# Side-chain replacements in a nanobody against shikimate kinase

The target was shikimate kinase from Planctomycetota.

Target sequence: MPTLPLRRHIILMGLRASGKSTLGAETALLLGVPFVDLDDRTRAILGDPTVAKAFERVGEPGFRAAESTALAEALAQPPQVIALGGGTPTAPRAADALAAARRESRALLVFLDLPLELLAERLAAHQGDRPSLTGRGVVEEIEDVARMRRPLYAALAELRFFEPLRATALVSIITSQVGSDSSSTRG

Starting nanobody, numbered sequentially rather than by an antibody scheme: QVKLQESGGGLVQPGESLTLSCAVSVRDFSSYAMGWYRQAPGKQREMVASIFPTGRTKYLDSVKGRFTVSRDNTKNTVKLQMNSLKPEDTAIYYCNANNKLGPGGLDYWGQGTQVTVSS

The two are predicted to dock like this:
Amino acid sequence: MPTLPLRRHIILMGLRASGKSTLGAETALLLGVPFVDLDDRTRAILGDPTVAKAFERVGEPGFRAAESTALAEALAQPPQVIALGGGTPTAPRAADALAAARRESRALLVFLDLPLELLAERLAAHQGDRPSLTGRGVVEEIEDVARMRRPLYAALAELRFFEPLRATALVSIITSQVGSDSSSTRG
Amino acid sequence: QVKLQESGGGLVQPGESLTLSCAVSVRDFSSYAMGWYRQAPGKQREMVASIFPTGRTKYLDSVKGRFTVSRDNTKNTVKLQMNSLKPEDTAIYYCNANNKLGPGGLDYWGQGTQVTVSS
Repeated sequence: MPTLPLRRHIILMGLRASGKSTLGAETALLLGVPFVDLDDRTRAILGDPTVAKAFERVGEPGFRAAESTALAEALAQPPQVIALGGGTPTAPRAADALAAARRESRALLVFLDLPLELLAERLAAHQGDRPSLTGRGVVEEIEDVARMRRPLYAALAELRFFEPLRATALVSIITSQVGSDSSSTRG
Repeated sequence: QVKLQESGGGLVQPGESLTLSCAVSVRDFSSYAMGWYRQAPGKQREMVASIFPTGRTKYLDSVKGRFTVSRDNTKNTVKLQMNSLKPEDTAIYYCNANNKLGPGGLDYWGQGTQVTVSS
């Protein structure tokens, strides 16, 4: 059975630790399209060995400038799955580009809006040998930033999920949307 | 290399005051949430005070009204004014700079400064 080409970029948004990259890579594999991790593309443009080192070296303004370039390059490709950085929609140029892509039906914007406690548990698990904080303690560290960012993501999003999503479920939703916009019958 | 250096700890009597200071060597200091944490022997590390990029502050309930956190974005410093100190405030105090939700999930800690309030 031939599959219809993906008509829109699939753009995954969410706070750090929401699972955007894992879900995005798995979704791209199932759809047979490339996957782009925007933070990794930004790191590559900047020429640093890790995202952390890139951000340390150039700071937020430098990172956002390179990120804007990475986003523009990704959006110029044939439709693919793109995982945004956790702060990408906070930059006005990036937010405008995402809104335009949505408005022009070039992208489907998906917000992985997981509970802060789940994000905090995941962030705490990555701290290694440092004195540990409880998941509750990490929630207190990130709460203000999350409160500021969630409305921006929600305003851009076409789909919003409040719990972990499997790639097969996302693909099913995506193919249902393509089917509803087309006269073709899919098997 | 990012460095956080705490200073101002020491031995004091109940009711006295101390000011802790933390000098922070990060680019774009104003984008980091800054915090003071403390850990007494055998206890979990706990948040004492935080100050966010917006200027908003949060405090542990037991120190609210006695402790004040502030930041100076021109000197890359964060301070904790500790008034009306109690023996229960005895701990190692750590400075933290984090951008946990930012690129790379940055989270930096100082080595700590001892505060001892005699009983």

All structures here were predicted, and every binding outcome was computed from them rather than measured.

## N98K

For N98K, in the binder's CDR3, the model expected binding to fall sharply. The asparagine had only grazed target E141. Although lysine could in principle pair with that carboxylate, the candidate had no reliable pose to show what it did. The longer side chain may have lacked room. The starting design remained the template, the best design so far and the basis for the next replacement.

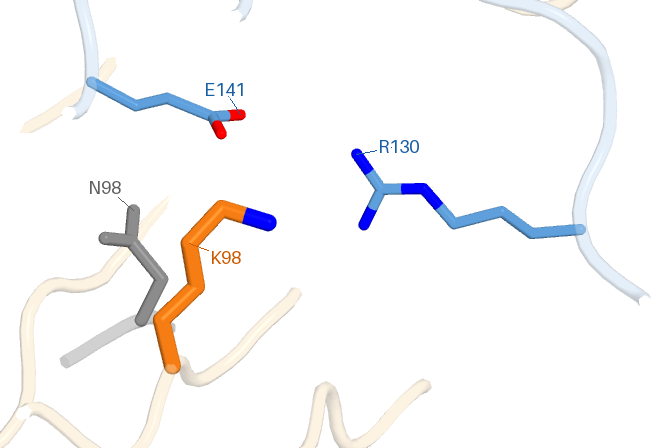
Binder N98K is shown with target R130 and E141, with the old side chain gray, the new one orange and target residues blue. Only one of the repeated predictions is pictured each time, with dashes for its possible hydrogen bonds; the text counts only contacts that most of the models share.

## P103I

Introduced into CDR3, P103I gave a predicted affinity that was severely compromised. The proline had rested against the aromatic rings of target F55 and F63, whereas the isoleucine candidate could not be placed with confidence. Hydrophobicity alone seemed insufficient, perhaps because proline's compact ring also restrained the loop. The template kept its proline.

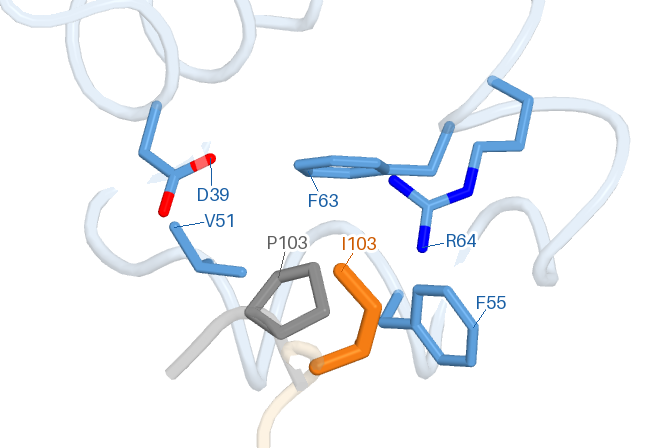
Binder P103I is shown with target D39, V51, F55, F63 and R64.

## L106W

As for L106W, the binder ended up binding far worse in the prediction. This CDR3 leucine had lain against target A52, F55 and E56, a helical patch. No dependable complex emerged with tryptophan, whose broad, rigid indole may have been too large for the site. The replacement was dropped.

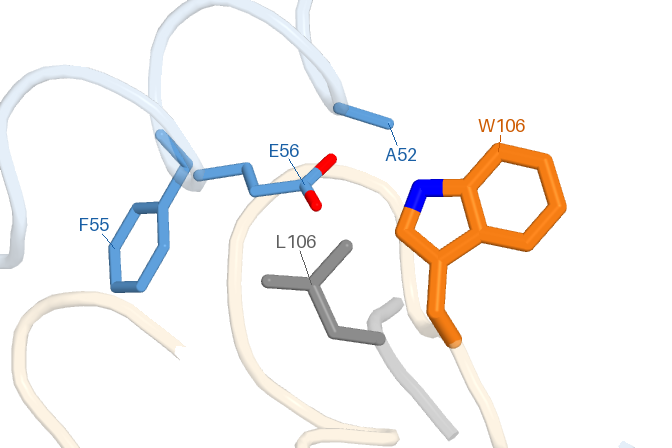
Binder L106W appears beside target A52, F55 and E56.

## D107E

For D107E, the model expected binding to rise. The CDR3 aspartate had formed a salt bridge with target R130; the glutamate, one methylene longer, instead lay near the like charge of target E141. That exchange did not explain the gain, nor did the loss of packing between binder Y108 and target E56.

Elsewhere, however, binder T54 gained a hydrogen bond to target D144, and the backbone of binder K100 gained one to target R16. An adjustment across the interface may thus have outweighed the local cost. This candidate became the template.

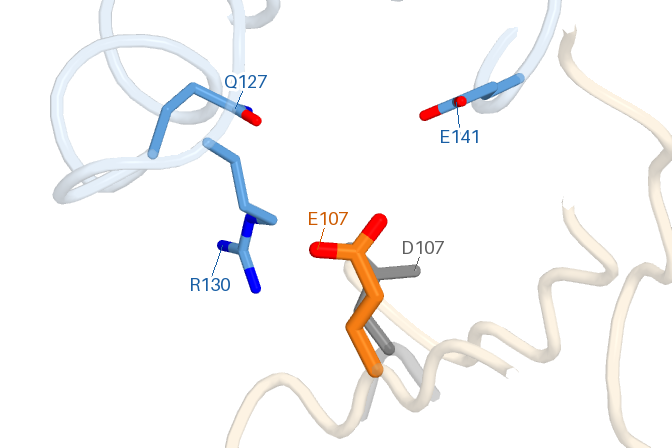
Binder D107E is drawn with target Q127, R130 and E141.

## P103R

Introduced into the new template, P103R greatly reduced predicted affinity. Proline's packing against target F55 and F63 gave way to an uncertain pose. A long, flexible, charged side chain was plausibly a poor substitute for a small nonpolar ring on this aromatic surface, and it was not retained.

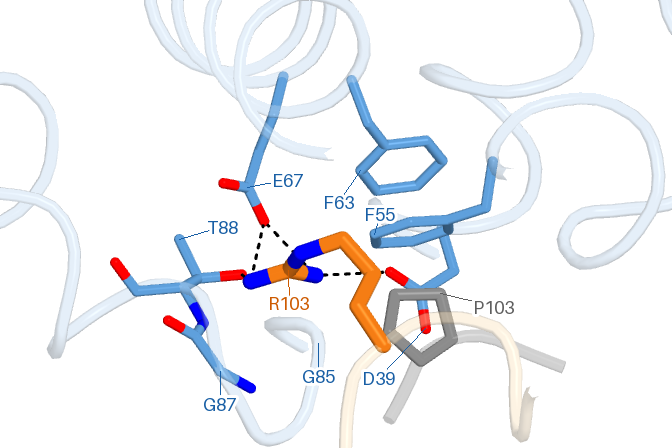
Binder P103R is shown among target D39, F55, F63, E67, G85, G87 and T88.

## Y32N

With Y32N in CDR1, the binder ended up with much weaker modelled binding. The tyrosine had brushed target F55, while asparagine made no lasting contact. Binder D28 also ceased to lie near the like charge of target E60, which should have helped if anything. The contacts therefore explained little; the tyrosine ring may have supported the binder's own loops. The template was unchanged.

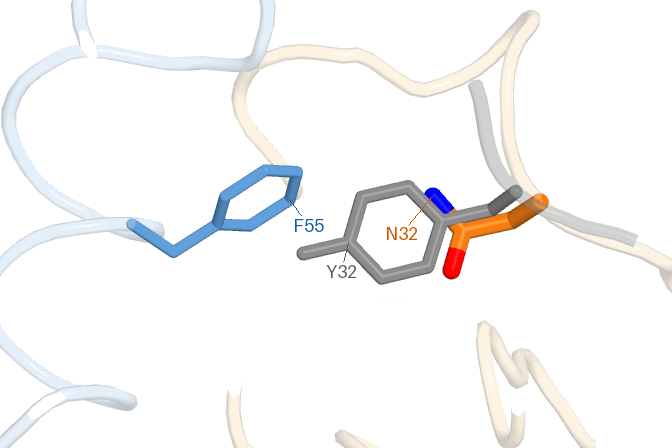
Binder Y32N appears with target F55.

## G104V

For G104V, the model expected a steep fall in binding. The CDR3 glycine had lightly touched target R16, V51 and A52, and the valine candidate found no convincing pose. Glycine fits tight spaces and allows backbone angles that a branched residue resists, and either property could have mattered. Glycine stayed.

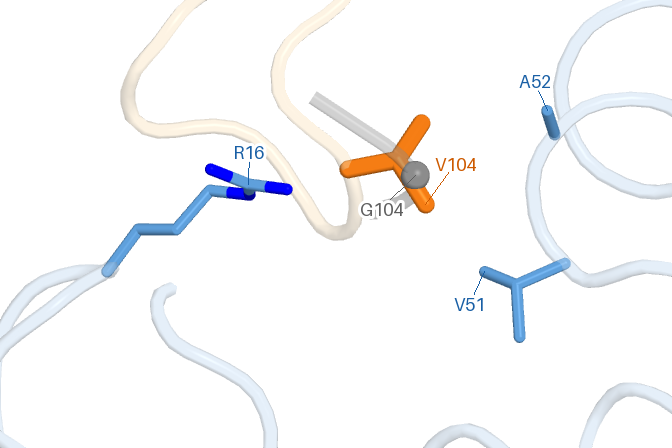
Binder G104V is drawn with target R16, V51 and A52.

## L106I

Introduced into the binder, L106I gave a lower computed affinity. Isoleucine preserved leucine's packing against target A52 and F55, but not against E56. Among other changes, binder Y37 lost its packing with target E141, while binder K58 came to rest against target E140. Moving the branch closer to the backbone apparently covered the helical patch less well, and the template kept leucine.

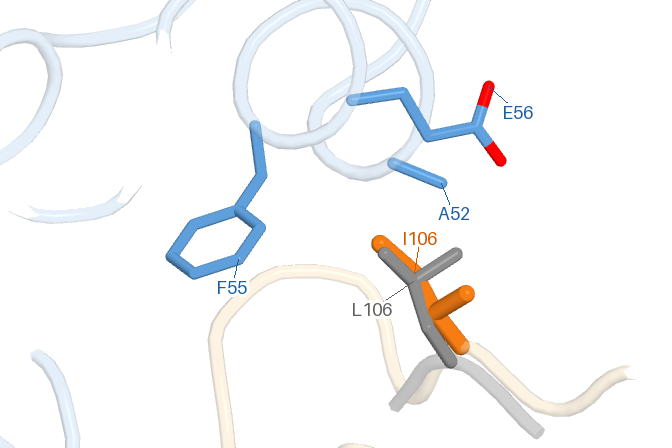
Binder L106I is shown beside target A52, F55 and E56.

## Y108L

As for Y108L, the binder was predicted to bind worse. The CDR3 tyrosine had formed a hydrogen bond with target E56; leucine, which has no side-chain donor, made no stable contact. Binder K3 gained a salt bridge to that glutamate, but binder R27 and W109 lost packing against target R57 and R130, respectively. The new ion pair seemed inadequate compensation, and the candidate was set aside.

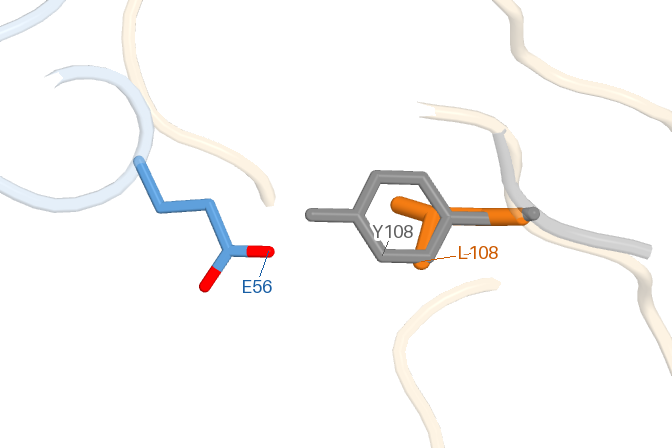
Binder Y108L appears with target E56.

## G105F

For G105F, the model expected binding to fall substantially. Phenylalanine packed against target R16, which the CDR3 glycine had only skimmed. However, the backbone hydrogen bond to that arginine passed from binder K100 to G102, and binder L101 and W109 lost packing against target L15 and R130, respectively. The local gain appeared to come at the expense of the surrounding fit, so the template stood.

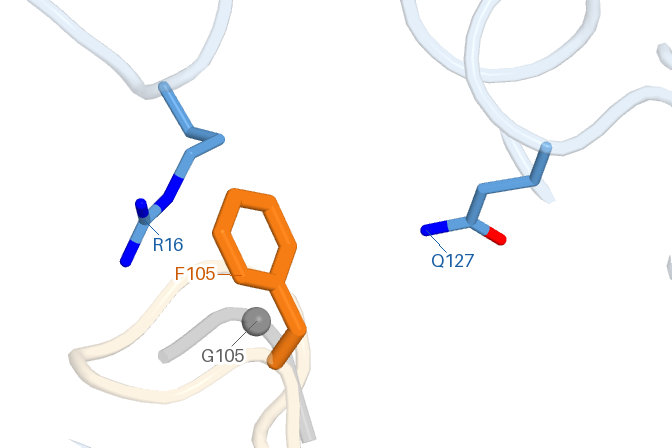
Binder G105F is drawn with target R16 and Q127.

## G104Y

Placed in CDR3, G104Y left predicted affinity badly compromised. Glycine had sat at the edge of contact with target R16, V51 and A52, and no trustworthy pose was obtained with tyrosine. As with valine, crowding or a change in loop shape was a plausible cause. The replacement was discarded.

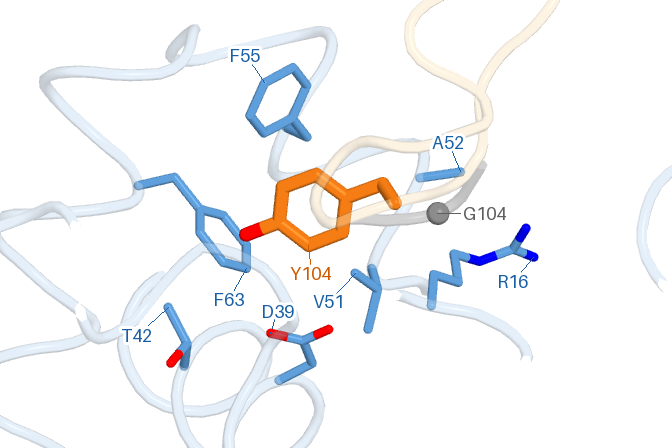
Binder G104Y is laid onto the template's pose, with target R16, D39, T42, V51, A52, F55 and F63.

## P103M

With P103M, the binder ended up binding far worse in the model. Methionine often suits aromatic neighbours such as target F55 and F63, against which proline had packed, yet this candidate had no well-defined placement. The result again suggested that proline's shape or rigidity mattered beyond its nonpolar character. Proline was retained.

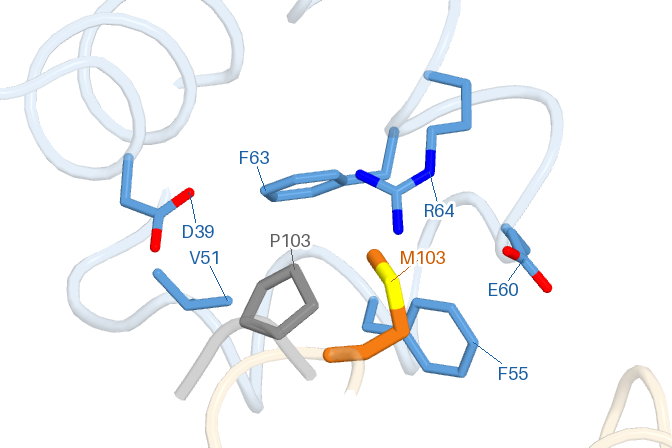
Binder P103M is shown with target D39, V51, F55, E60, F63 and R64.

## K100S

For K100S in CDR3, the model expected binding to fall. Serine kept the backbone hydrogen bond to target R16 and packed against target V138, but lysine's salt bridge to target E141 disappeared. Binder Y37 also lost its hydrogen bond to that glutamate and its packing with target L133 and E141. A new salt bridge from binder K58 to target E140 apparently did not offset these losses, and the template kept lysine.

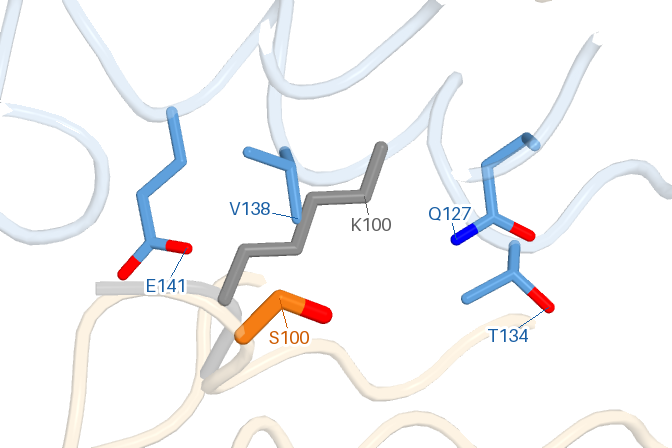
Binder K100S appears with target Q127, T134, V138 and E141.

## N99L

Introduced into CDR3, N99L gave a much poorer predicted affinity. Leucine turned asparagine's marginal contact with target F55 into packing. Meanwhile, binder K100 lost its salt bridge to target E141, and binder Y37 and L101 lost packing against target E141 and L15, respectively. Fitting one residue more closely may have pulled its neighbours out of position. The candidate was not carried forward.

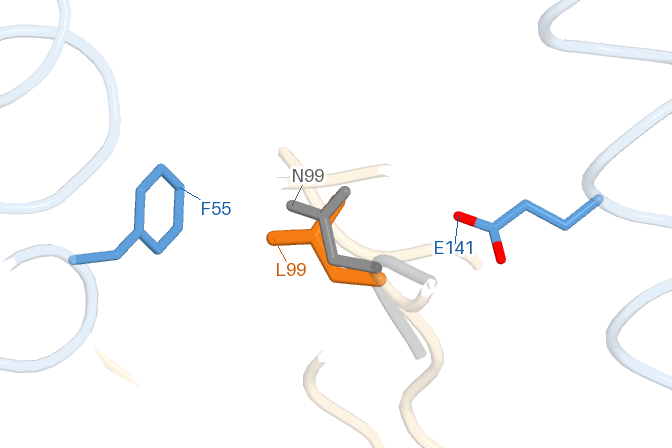
Binder N99L is drawn with target F55 and E141.

## P103G

As for P103G, computed binding ended up far weaker. Glycine removed both the ring that had met target F55 and F63 and its restraint on the backbone, and the pose became uncertain. Excess bulk could not explain this result, so the loss of proline's particular geometry was the simplest reading of it and of the isoleucine, arginine and methionine results. The template stayed as it was.

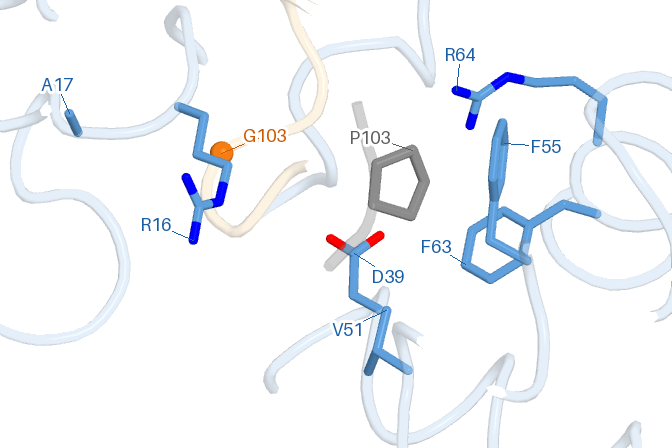
Binder P103G is laid onto the template's pose, with target R16, A17, D39, V51, F55, F63 and R64.

## G104Q

For G104Q, the model expected a large drop in binding. Glycine's faint contacts with target R16, V51 and A52 gave way to no reliable arrangement. A flexible polar residue thus fared like the branched and aromatic ones, suggesting a need for glycine's small size or backbone freedom. Glycine was kept.

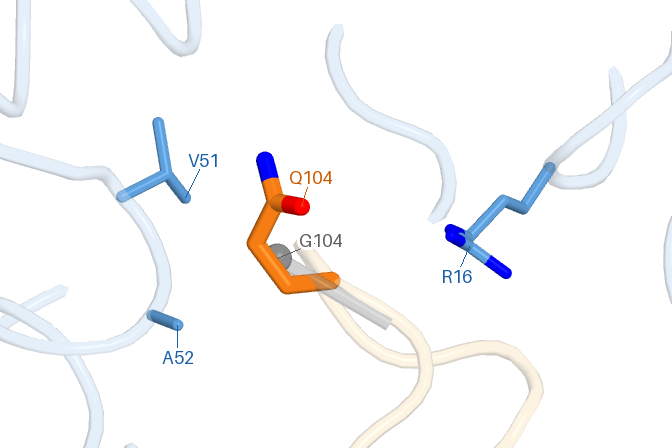
Binder G104Q is shown with target R16, V51 and A52.

## G102R

Introduced into CDR3, G102R gave an improved predicted affinity. Glycine had scarcely reached target R16, whereas arginine packed against target F55 and formed a salt bridge with target E60. Its long hydrocarbon stem and cationic tip plausibly suited an aromatic ring with a carboxylate nearby.

The pose also shifted. Binder A33 gained packing against target E141, and binder Y37 against target G135 and R136, while binder R27 lost its contacts with target R57 and V58. The benefit may therefore have reflected the new seating as well as the arginine's own contacts. This candidate became the template.

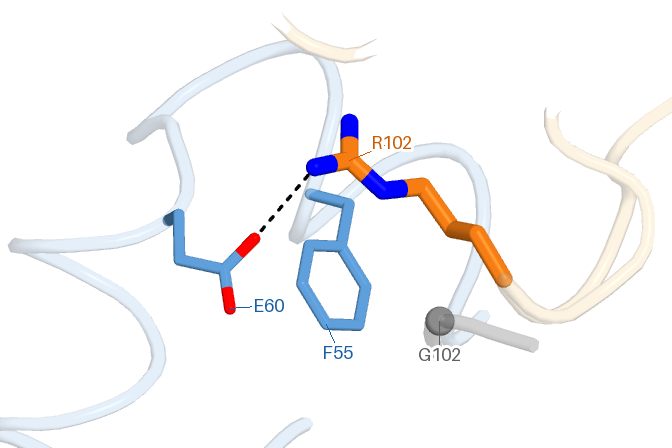
Binder G102R appears with target F55 and E60.

## D107E and G102R together

The best design carried D107E and G102R. Its predicted binding was far better than that of the starting nanobody, although its interface was modelled with only moderate confidence.

Final sequence: QVKLQESGGGLVQPGESLTLSCAVSVRDFSSYAMGWYRQAPGKQREMVASIFPTGRTKYLDSVKGRFTVSRDNTKNTVKLQMNSLKPEDTAIYYCNANNKLRPGGLEYWGQGTQVTVSS

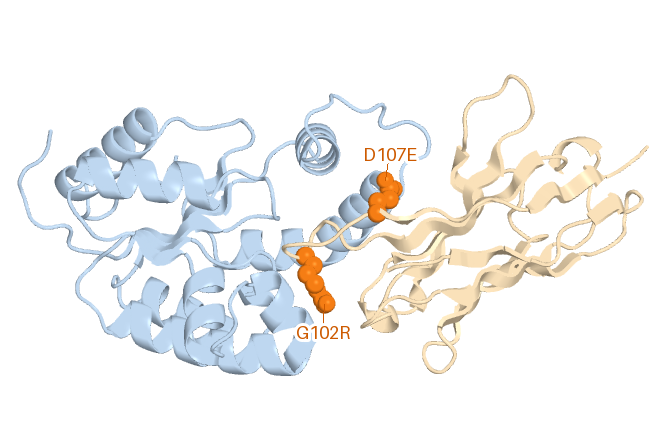
The whole final complex is shown with the target pale blue, the binder pale orange and the side chains from D107E and G102R as orange spheres.

## What the predictions favored

The predictions favored an interface built around CDR3, with positive side chains facing the target's acidic helices. In the final complex, binder R102 paired with target E60, and in CDR2, binder R56 paired with target D144 and binder K58 with target E140 and E143. Glutamate was preferred to aspartate at binder position 107, where it ultimately formed a salt bridge with target R136 and a hydrogen bond to the backbone of target G137. Nonpolar packing came from binder L101 against target L123, I142 and V145, and from binder P103 against target V51 and F55. The binder's framework residues Y37, R45 and W109 met the target loop around G135. The roles of CDR2, the framework and binder L101 rested on modelled contacts alone, since none was varied.

Comparisons made before the pose shifted favored keeping the binder's proline at 103, glycines at 104 and 105, leucine at 106, lysine at 100, asparagines at 98 and 99, and tyrosines at 32 and 108. The changes to avoid were those that disturbed the proline and its two following glycines, reshaped the leucine, or removed the lysine's charge or a tyrosine's side chain. Sparse contact was a poor guide to free space: among the lightly touching binder positions tested, only 102 accepted a larger residue, and that residue found both a packing surface and an opposite charge.